Q: The target is a polymerase beta nucleotidyltransferase domain-containing protein, with this sequence: MELEKLPKSIQDELNIAKEIILTAGAKEIYIFGSIARGDYSDNSDIDLAIIGLEKSKFFHVYGELLEKLRHDIDVIGLDYDNEFSTELKKSGTLIRVA

The starting binder is a nanobody, numbered sequentially along its chain: QVQLVESGGGLVQPGRSLRLSCAASGYTGRLHRMAWYRQAPGKQRELVASILSSGFSIYADSVKGRFTISRDNGKNTVYLQMNSLKPEDTAVYYCNVDFLDYWGQGTQVTVSS

A model of the two together, with the target as the first chain:
Amino acid sequence: MELEKLPKSIQDELNIAKEIILTAGAKEIYIFGSIARGDYSDNSDIDLAIIGLEKSKFFHVYGELLEKLRHDIDVIGLDYDNEFSTELKKSGTLIRVA
Amino acid sequence: QVQLVESGGGLVQPGRSLRLSCAASGYTGRLHRMAWYRQAPGKQRELVASILSSGFSIYADSVKGRFTISRDNGKNTVYLQMNSLKPEDTAVYYCNVDFLDYWGQGTQVTVSS
């Protein structure tokens, strides 16, 4: 996927999200969902998967993303061993963005 | 105080449908994850379906194609549409939010001829 072909509104939002997530100590950030599949519009949800963020910081980061971003978002800890991380590792399309 | 109230269960014949609801109260803001679990007599509680605020949904293999999870973020309410019910779906159904170890009384679903 060529990230520079995404709508500017999504690119700007991804840059904000990367700064928040990396500042909190995460090591890797991926997109998944409709954007990762190439099935997106200017108003598409931004779905993020994160590696290396301490679980104790997750809800603070999630709350900050909800506050700062205008798009609807979801966040999954890929290394948290839950049903979402298991499914994404098994069958999800992930595109690294940080 | 957080409260979870499950409803919609009942006794139905195989092949019929039920729709379960769970209202979560005592939260401010948007819940991240909502889920349905079930527990049959003599069995461990198992995940049936799970959904994130964006609508990203996960289903147990045994219910795929028959059950649909959905949510209303404005009401902090999660739903389970259960179609083509089978006797093996008989269980007490529980909702759960944000992976918390907090459970309501559940709602009984019994599928029997």
């Amino acid at each position: 996927m060529e990230l520079e072909k995404l709508p500017k509104s999504i690119q700007d939002e991804l840059n904000i999200a990367k700064e928040i997530i990396l500042t909190a100590g995460a090591k890797e950030i991926y997109i998944f969902g409709s954007i990762a599949r190439g099935d997106y519009s200017d108003n598409s949800d931004i779905d993020l998967a994160i590696i290396g963020l301490e679980k104790s910081k997750f809800f603070h980061v999630y709350g900050e993303l909800l506050e700062k971003l205008r798009h609807d978002i979801d966040v999954i800890g890929l290394d948290y061993d839950n049903e979402f991380s298991t499914e994404l590792k098994k069958s999800g399309t992930l595109i690294r963005v940080a | 105080q957080v409260q979870l109230v499950e409803s919609g269960g009942g006794l139905v014949q195989p092949g019929r449908s039920l729709r379960l609801s769970c209202a979560a109260s005592g939260y401010t803001g948007r819940l991240h994850r909502m889920a349905w679990y079930r527990q049959a007599p003599g069995k461990q509680r198992e995940l049936v379906a799970s959904i994130l605020s964006s609508g990203f949904s996960i289903y147990a293999d045994s219910v795929k194609g028959r059950f649909t999870i959905s949510r209303d973020n404005g009401k902090n309410t999660v739903y389970l549409q259960m179609n083509s019910l089978k006797p093996e779906d008989t269980a007490v159904y529980y909702c759960n939010v944000d992976f918390l170890d907090y459970w309501g009384q559940g709602t009984q679903v019994t599928v029997s001829s």

A: All structures and changes in binding described here are predictions, not measurements.

Q: Is replacing the binder's isoleucine 58 with leucine expected to enhance or reduce affinity?

A: It is expected to reduce it greatly. In CDR2, Ile58 rests against the target's Glu83, Phe84 and Glu87, whereas leucine yields no reliable model of the complex. The side chains are equal in size, so isoleucine's branching near the backbone may matter.

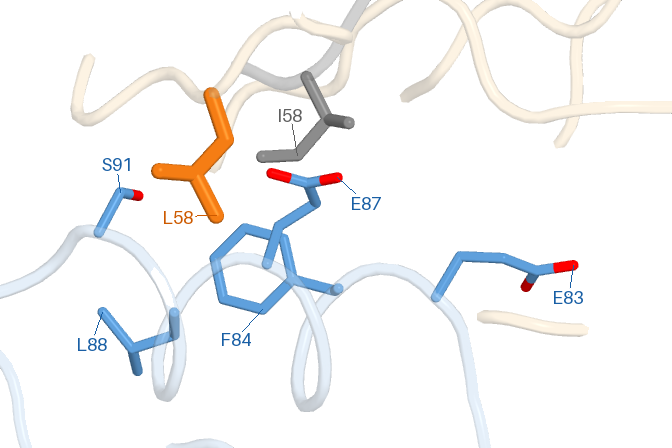
Isoleucine 58 to leucine near the target's Glu83, Phe84 and Glu87, with the old side chain gray, the new one orange and target residues blue. Dashes in these pictures mark polar contacts in a single prediction; only those that persist from model to model count as bonds in the text.

Q: Relative to the incumbent, still the starting design, is isoleucine 51 to valine a tighter or looser binder?

A: Neither; predicted affinity is about the same. Either side chain at this CDR2 position only grazes the target's Phe84, so losing a carbon seems to cost little. The incumbent stays.

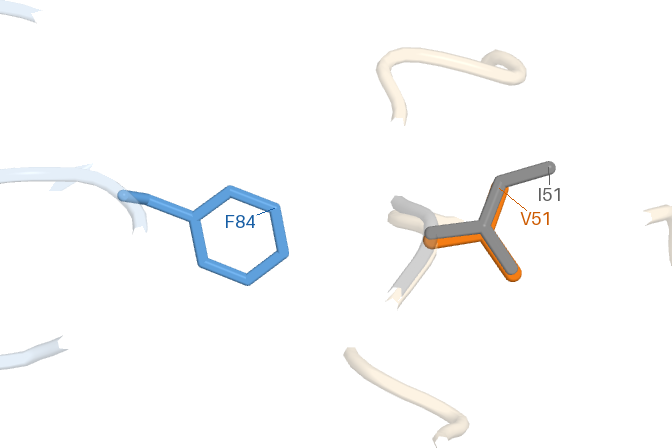
Isoleucine 51 to valine, with the target's Phe84.

Q: Does leucine 31 to histidine strengthen binding?

A: No, predicted binding gets much weaker. Leu31, in CDR1, merely brushes the target's Tyr62, yet with histidine the binder has no dependable placement. So faint a contact does not explain the loss; perhaps the polar ring disturbs the loop.

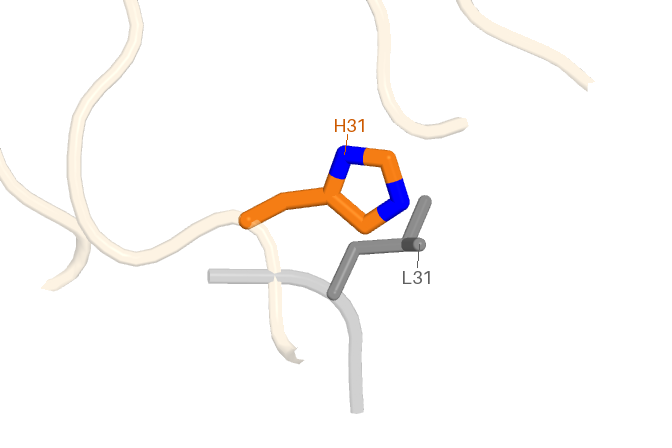
Leucine 31 to histidine, with no target residue near enough to draw.

Q: Does isoleucine 51 to glycine reduce the binder's hold?

A: Yes, the modelled hold is reduced. The position still grazes the target's Phe84, and the binder's Arg30 even gains contact with the target's Leu66. Since valine is tolerated, a hydrophobic side chain here probably supports CDR2, which glycine would leave more flexible.

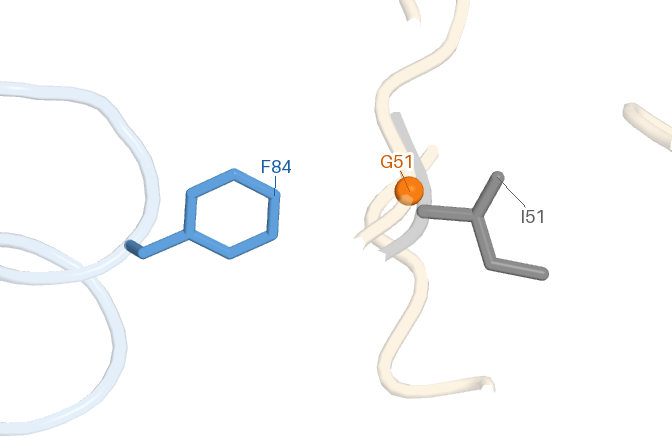
Isoleucine 51 to glycine, with the target's Phe84.

Q: With leucine 31 to valine and phenylalanine 56 to tryptophan, is the design expected to keep, gain or lose binding?

A: It is expected to gain binding, and becomes the incumbent. Val31 makes no consistent target contact. In CDR2, Phe56 lies against the target's Phe32, Ile76, Phe84 and Leu88; tryptophan keeps both phenylalanines and trades the others for Glu87. The binder's Arg30 picks up the target's Leu66, while its Arg33 leaves Phe84, and its Leu52 and Ser53 lose their packing and hydrogen bond, respectively, with Asp74. A broader ring may suit this aromatic patch, but neither replacement can be credited separately.

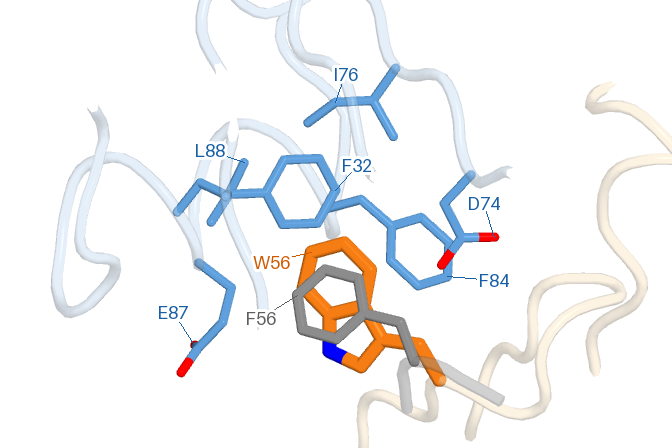
Phenylalanine 56 to tryptophan, with the target's Phe32, Ile76, Phe84, Glu87 and Leu88.

Q: If arginine 33 became isoleucine and aspartate 98 became histidine, would binding suffer?

A: Yes, predicted binding suffers, and the binder sits differently. Arg33 in CDR1 forms a salt bridge with the target's Glu83; isoleucine, being uncharged, instead leans on Phe84. In CDR3, Asp98 contacts the target's Phe59, whereas histidine meets Phe58. The missing salt bridge is a plausible cause, though either replacement could contribute.

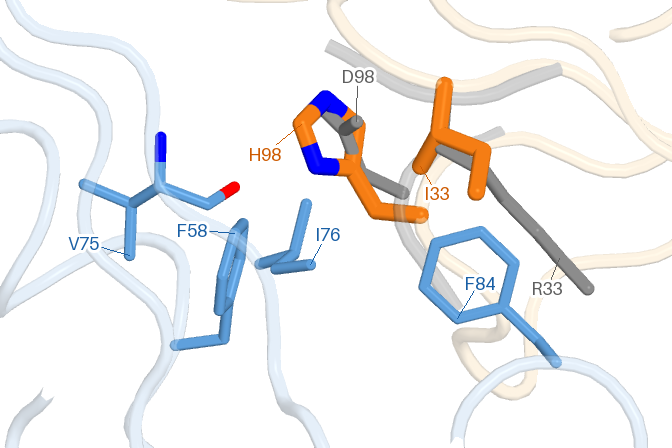
Arginine 33 to isoleucine and aspartate 98 to histidine near the target's Phe58 and Phe84, with the old binder laid onto the new pose.

Q: Are arginine 33 to leucine and aspartate 98 to tyrosine expected to enhance or reduce affinity?

A: They are expected to reduce it sharply, and no trustworthy complex emerges. Leucine cannot pair with the charge of the target's Glu83, and tyrosine may crowd the space beside its Phe59, but these effects cannot be separated.

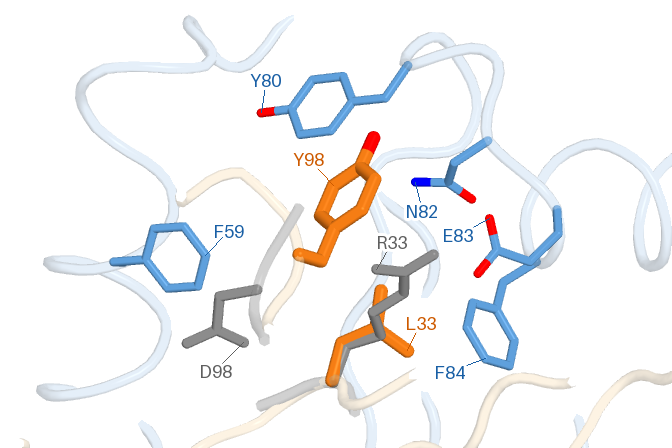
Aspartate 98 to tyrosine and arginine 33 to leucine, laid onto the earlier pose near the target's Phe59, Glu83 and Phe84.

Q: Is phenylalanine 99 to tyrosine a tighter or looser binder than the incumbent?

A: Tighter, by prediction, so it takes over. This CDR3 ring still lies against the target's Asn82 and Glu83, and now hydrogen-bonds to Glu83. The added hydroxyl probably gives that carboxylate a partner without sacrificing packing.

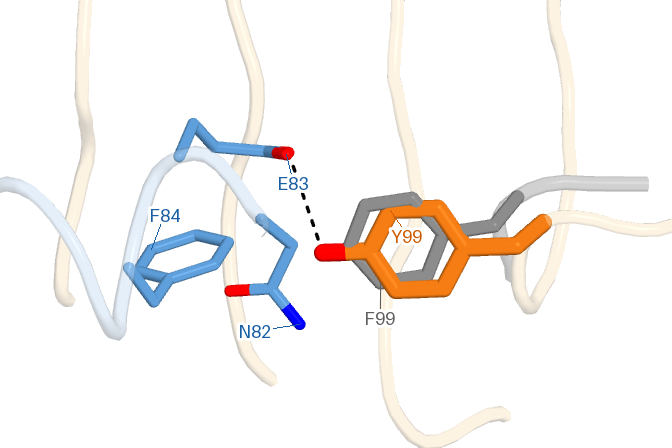
Phenylalanine 99 to tyrosine, with the target's Asn82, Glu83 and Phe84.

Q: Do arginine 33 to lysine and aspartate 98 to isoleucine strengthen binding?

A: No, computed binding is far weaker, with no convincing pose. Keeping a positive charge for the target's Glu83 is not enough in this pair. Lysine may lack arginine's reach and hydrogen-bonding geometry, or the binder may need aspartate beside the target's Phe59.

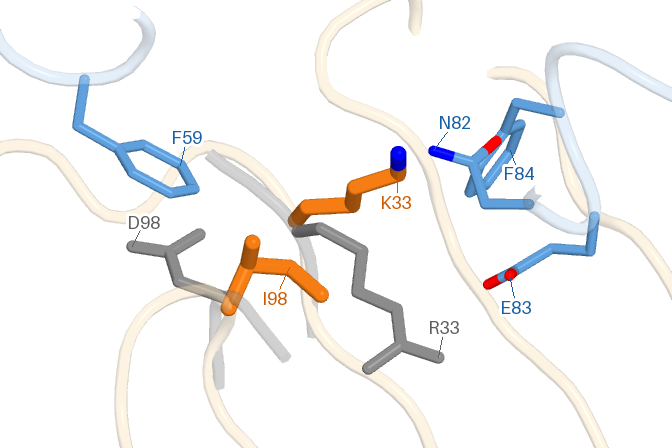
Arginine 33 to lysine and aspartate 98 to isoleucine, laid onto the earlier pose near the target's Phe59 and Glu83.

Q: Do serine 54 to tyrosine and tyrosine 99 to alanine loosen the hold?

A: Yes, the predicted hold drops steeply, and the binder cannot be placed reliably. Ser54 in CDR2 hydrogen-bonds to the target's Asp74, where tyrosine may be too bulky. Alanine removes the ring and hydroxyl that serve the target's Asn82 and Glu83. Either could be responsible.

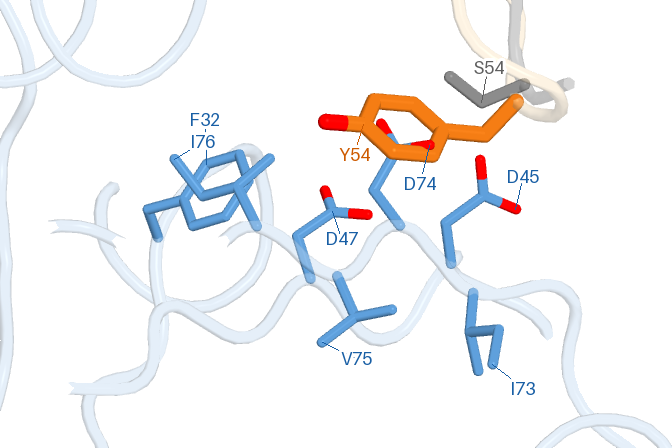
Serine 54 to tyrosine, laid onto the earlier pose near the target's Asp45, Asp47 and Asp74.

Q: With arginine 30 to threonine and isoleucine 58 to valine, is binding expected to be kept, gained or lost?

A: Some is expected to be lost. Arg30 in CDR1 rests on the target's Leu66, while the shorter threonine only skims Phe59, Tyr62 and Leu66. Val58 keeps isoleucine's partners. The binder's Tyr27, His32 and Tyr99 gain the target's Phe59, Asp74 and Lys55, respectively, but its His32 and Asp98 lose Phe59 and its Trp56 loses Glu87. Both smaller side chains may let the interface shift, and the new contacts apparently fail to compensate.

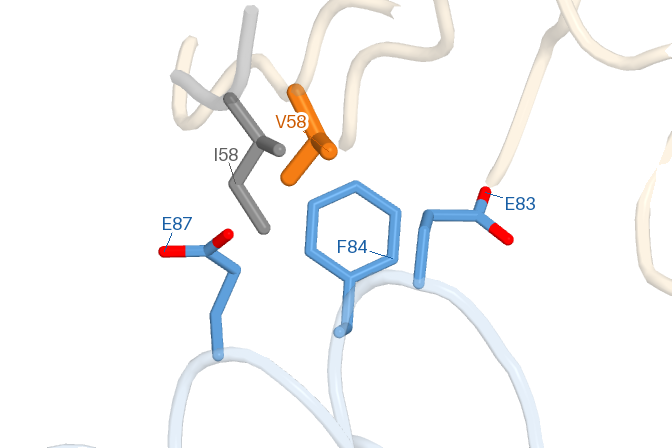
Isoleucine 58 to valine, with the target's Glu83, Phe84 and Glu87.

Q: If the binder's histidine 32 became tyrosine, would binding suffer?

A: No, predicted binding improves, making this the incumbent. His32 in CDR1 sits against the target's Phe58, Phe59 and Tyr62 and hydrogen-bonds to the backbone of Val75. Tyrosine preserves all this and also packs against Val75, suggesting that the larger ring fills this aromatic pocket better.

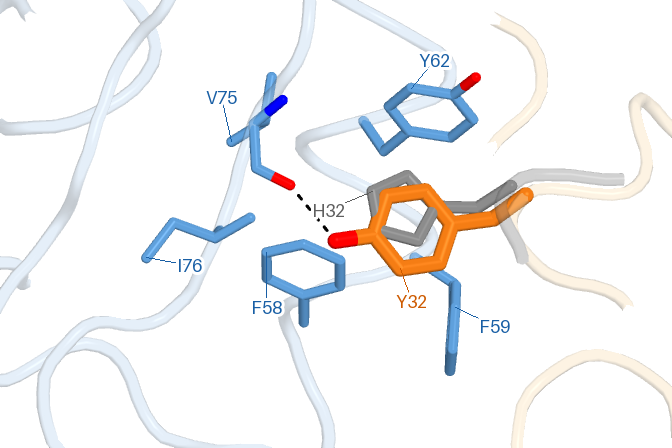
Histidine 32 to tyrosine, with the target's Phe58, Phe59, Tyr62 and Val75.

Q: Is tyrosine 99 to glutamine expected to enhance or reduce affinity?

A: It is expected to reduce it greatly. Glutamine hardly reaches the target's Asn82 and Glu83, and the hydrogen bond to Glu83 disappears, although the binder's Arg33 regains the target's Phe84. Polarity alone seems insufficient; the ring probably supplies packing and positions the hydroxyl.

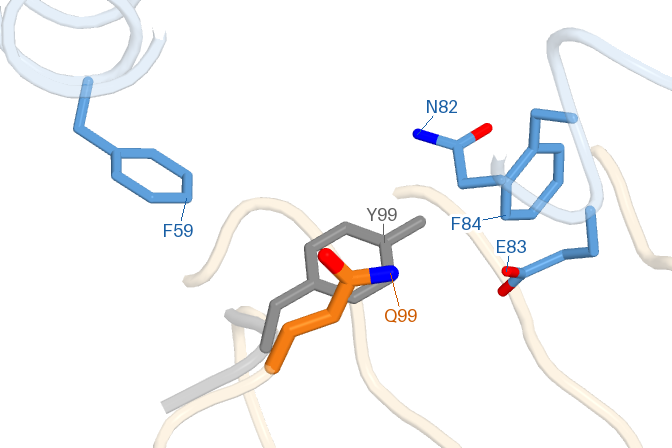
Tyrosine 99 to glutamine, with the target's Asn82, Glu83 and Phe84.

Q: Is the design with arginine 30 to threonine and serine 50 to lysine tighter or looser than the incumbent?

A: Much looser in the prediction, and differently docked. Ser50 in CDR2 nestles against the target's Glu83 and Phe84, hydrogen-bonding to Glu83; lysine instead forms a salt bridge with Asp45. The binder's position 30 leaves the target's Leu66 and just brushes Glu83. Lysine may not fit serine's space, though threonine could share the blame.

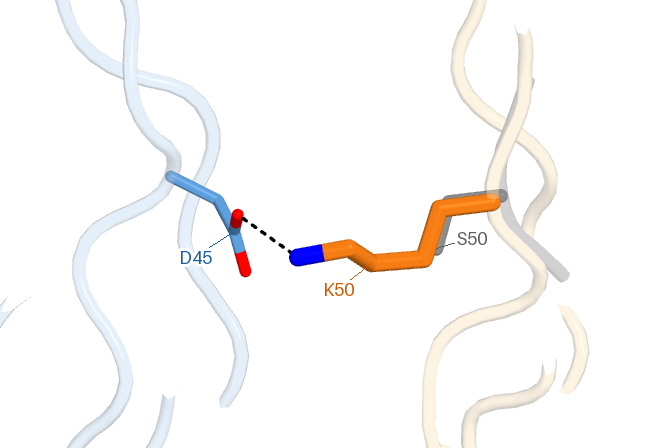
Serine 50 to lysine near the target's Asp45, with the old binder laid onto the new pose.

Q: Does serine 50 to glutamine strengthen binding?

A: No, modelled binding is far weaker, and no credible pose remains. Glutamine can donate hydrogen bonds too, so its length is the likelier problem. As with lysine, the result suggests little room beside the target's Glu83 and Phe84.

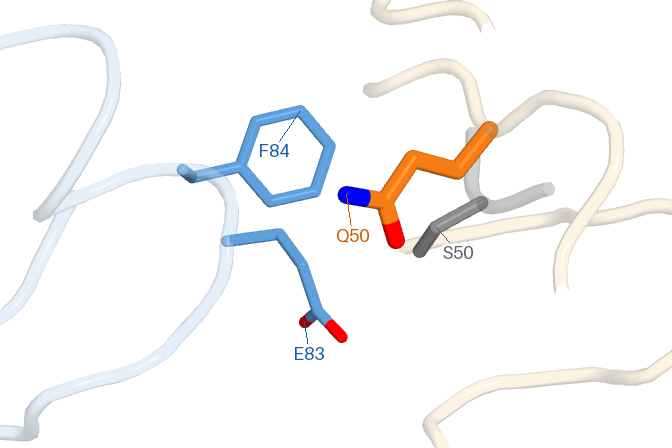
Serine 50 to glutamine, with the target's Glu83 and Phe84.

Q: Does serine 54 to asparagine reduce the hold?

A: Yes, the predicted hold is reduced. Asparagine touches the target's Asp74 but loses serine's hydrogen bond to it. A short hydroxyl side chain seems better placed for this carboxylate than a larger group.

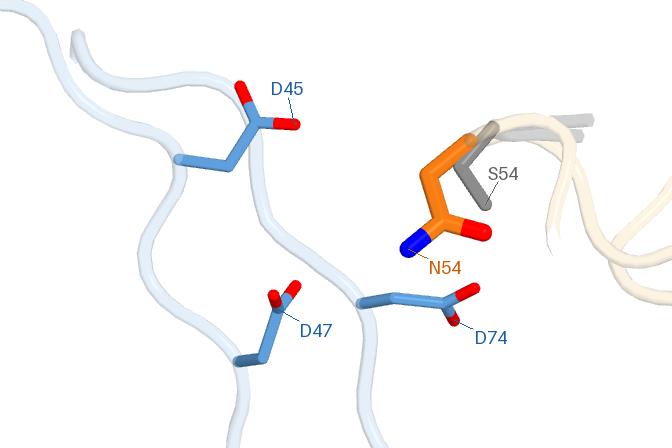
Serine 54 to asparagine, with the target's Asp45, Asp47 and Asp74.

Q: With the binder's tyrosine 32 changed to isoleucine, is binding expected to be kept, gained or lost?

A: Much is expected to be lost. Isoleucine retains only the target's Tyr62, giving up Phe58, Phe59 and Val75, backbone hydrogen bond included. The binder's Ser53 also loses its hydrogen bond to the target's Tyr62. The pocket appears to favor a flat, hydrogen-bonding ring, as histidine and tyrosine provide, over simple hydrophobic bulk.

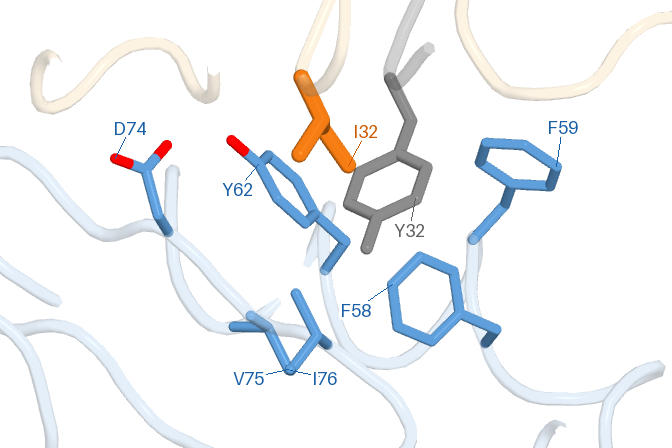
Tyrosine 32 to isoleucine, with the target's Phe58, Phe59, Tyr62 and Val75.

Q: Which design is best overall?

A: The incumbent, carrying leucine 31 to valine, histidine 32 to tyrosine, phenylalanine 56 to tryptophan and phenylalanine 99 to tyrosine. It is predicted to bind far better than the start, with a confidently modelled interface.

Its sequence is: QVQLVESGGGLVQPGRSLRLSCAASGYTGRVYRMAWYRQAPGKQRELVASILSSGWSIYADSVKGRFTISRDNGKNTVYLQMNSLKPEDTAVYYCNVDYLDYWGQGTQVTVSS

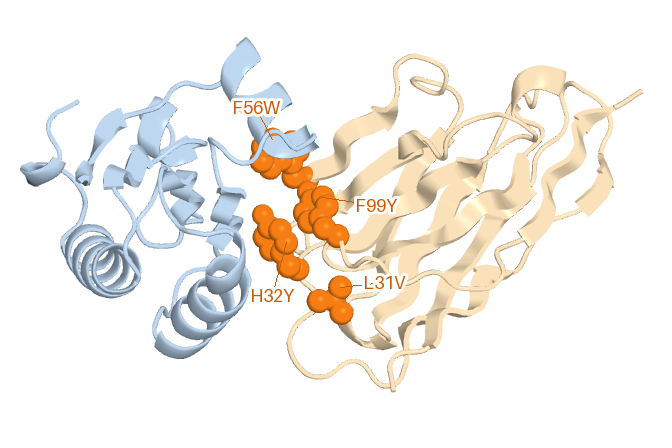
The final complex, with the target pale blue, the binder pale orange and side chains that differ from the start as orange spheres.

Q: What does this target want from a binder?

A: The predictions favor aromatic rings that can also hydrogen-bond: the binder's Tyr32 in the target's pocket of Phe58, Phe59, Tyr62 and Val75, and its Tyr99 against Asn82 and Glu83. The binder's Trp56 covers the target's Phe32, Phe84 and Glu87, though its benefit appears only together with Val31.

The target's acidic residues are best served by precisely placed partners: the binder's Ser50 and Arg33 for Glu83, and its Ser54 for Asp74. Arg33 and Asp98 are worth keeping together, since their roles are never separated. The models also favor keeping the binder's Ile58 over the target's Glu83, Phe84 and Glu87, and isoleucine or valine at binder position 51.

On the binder, the predictions argue against enlarging Ser50 or Ser54, removing the rings at 32 or 99, and placing leucine at 58, histidine at 31 or glycine at 51.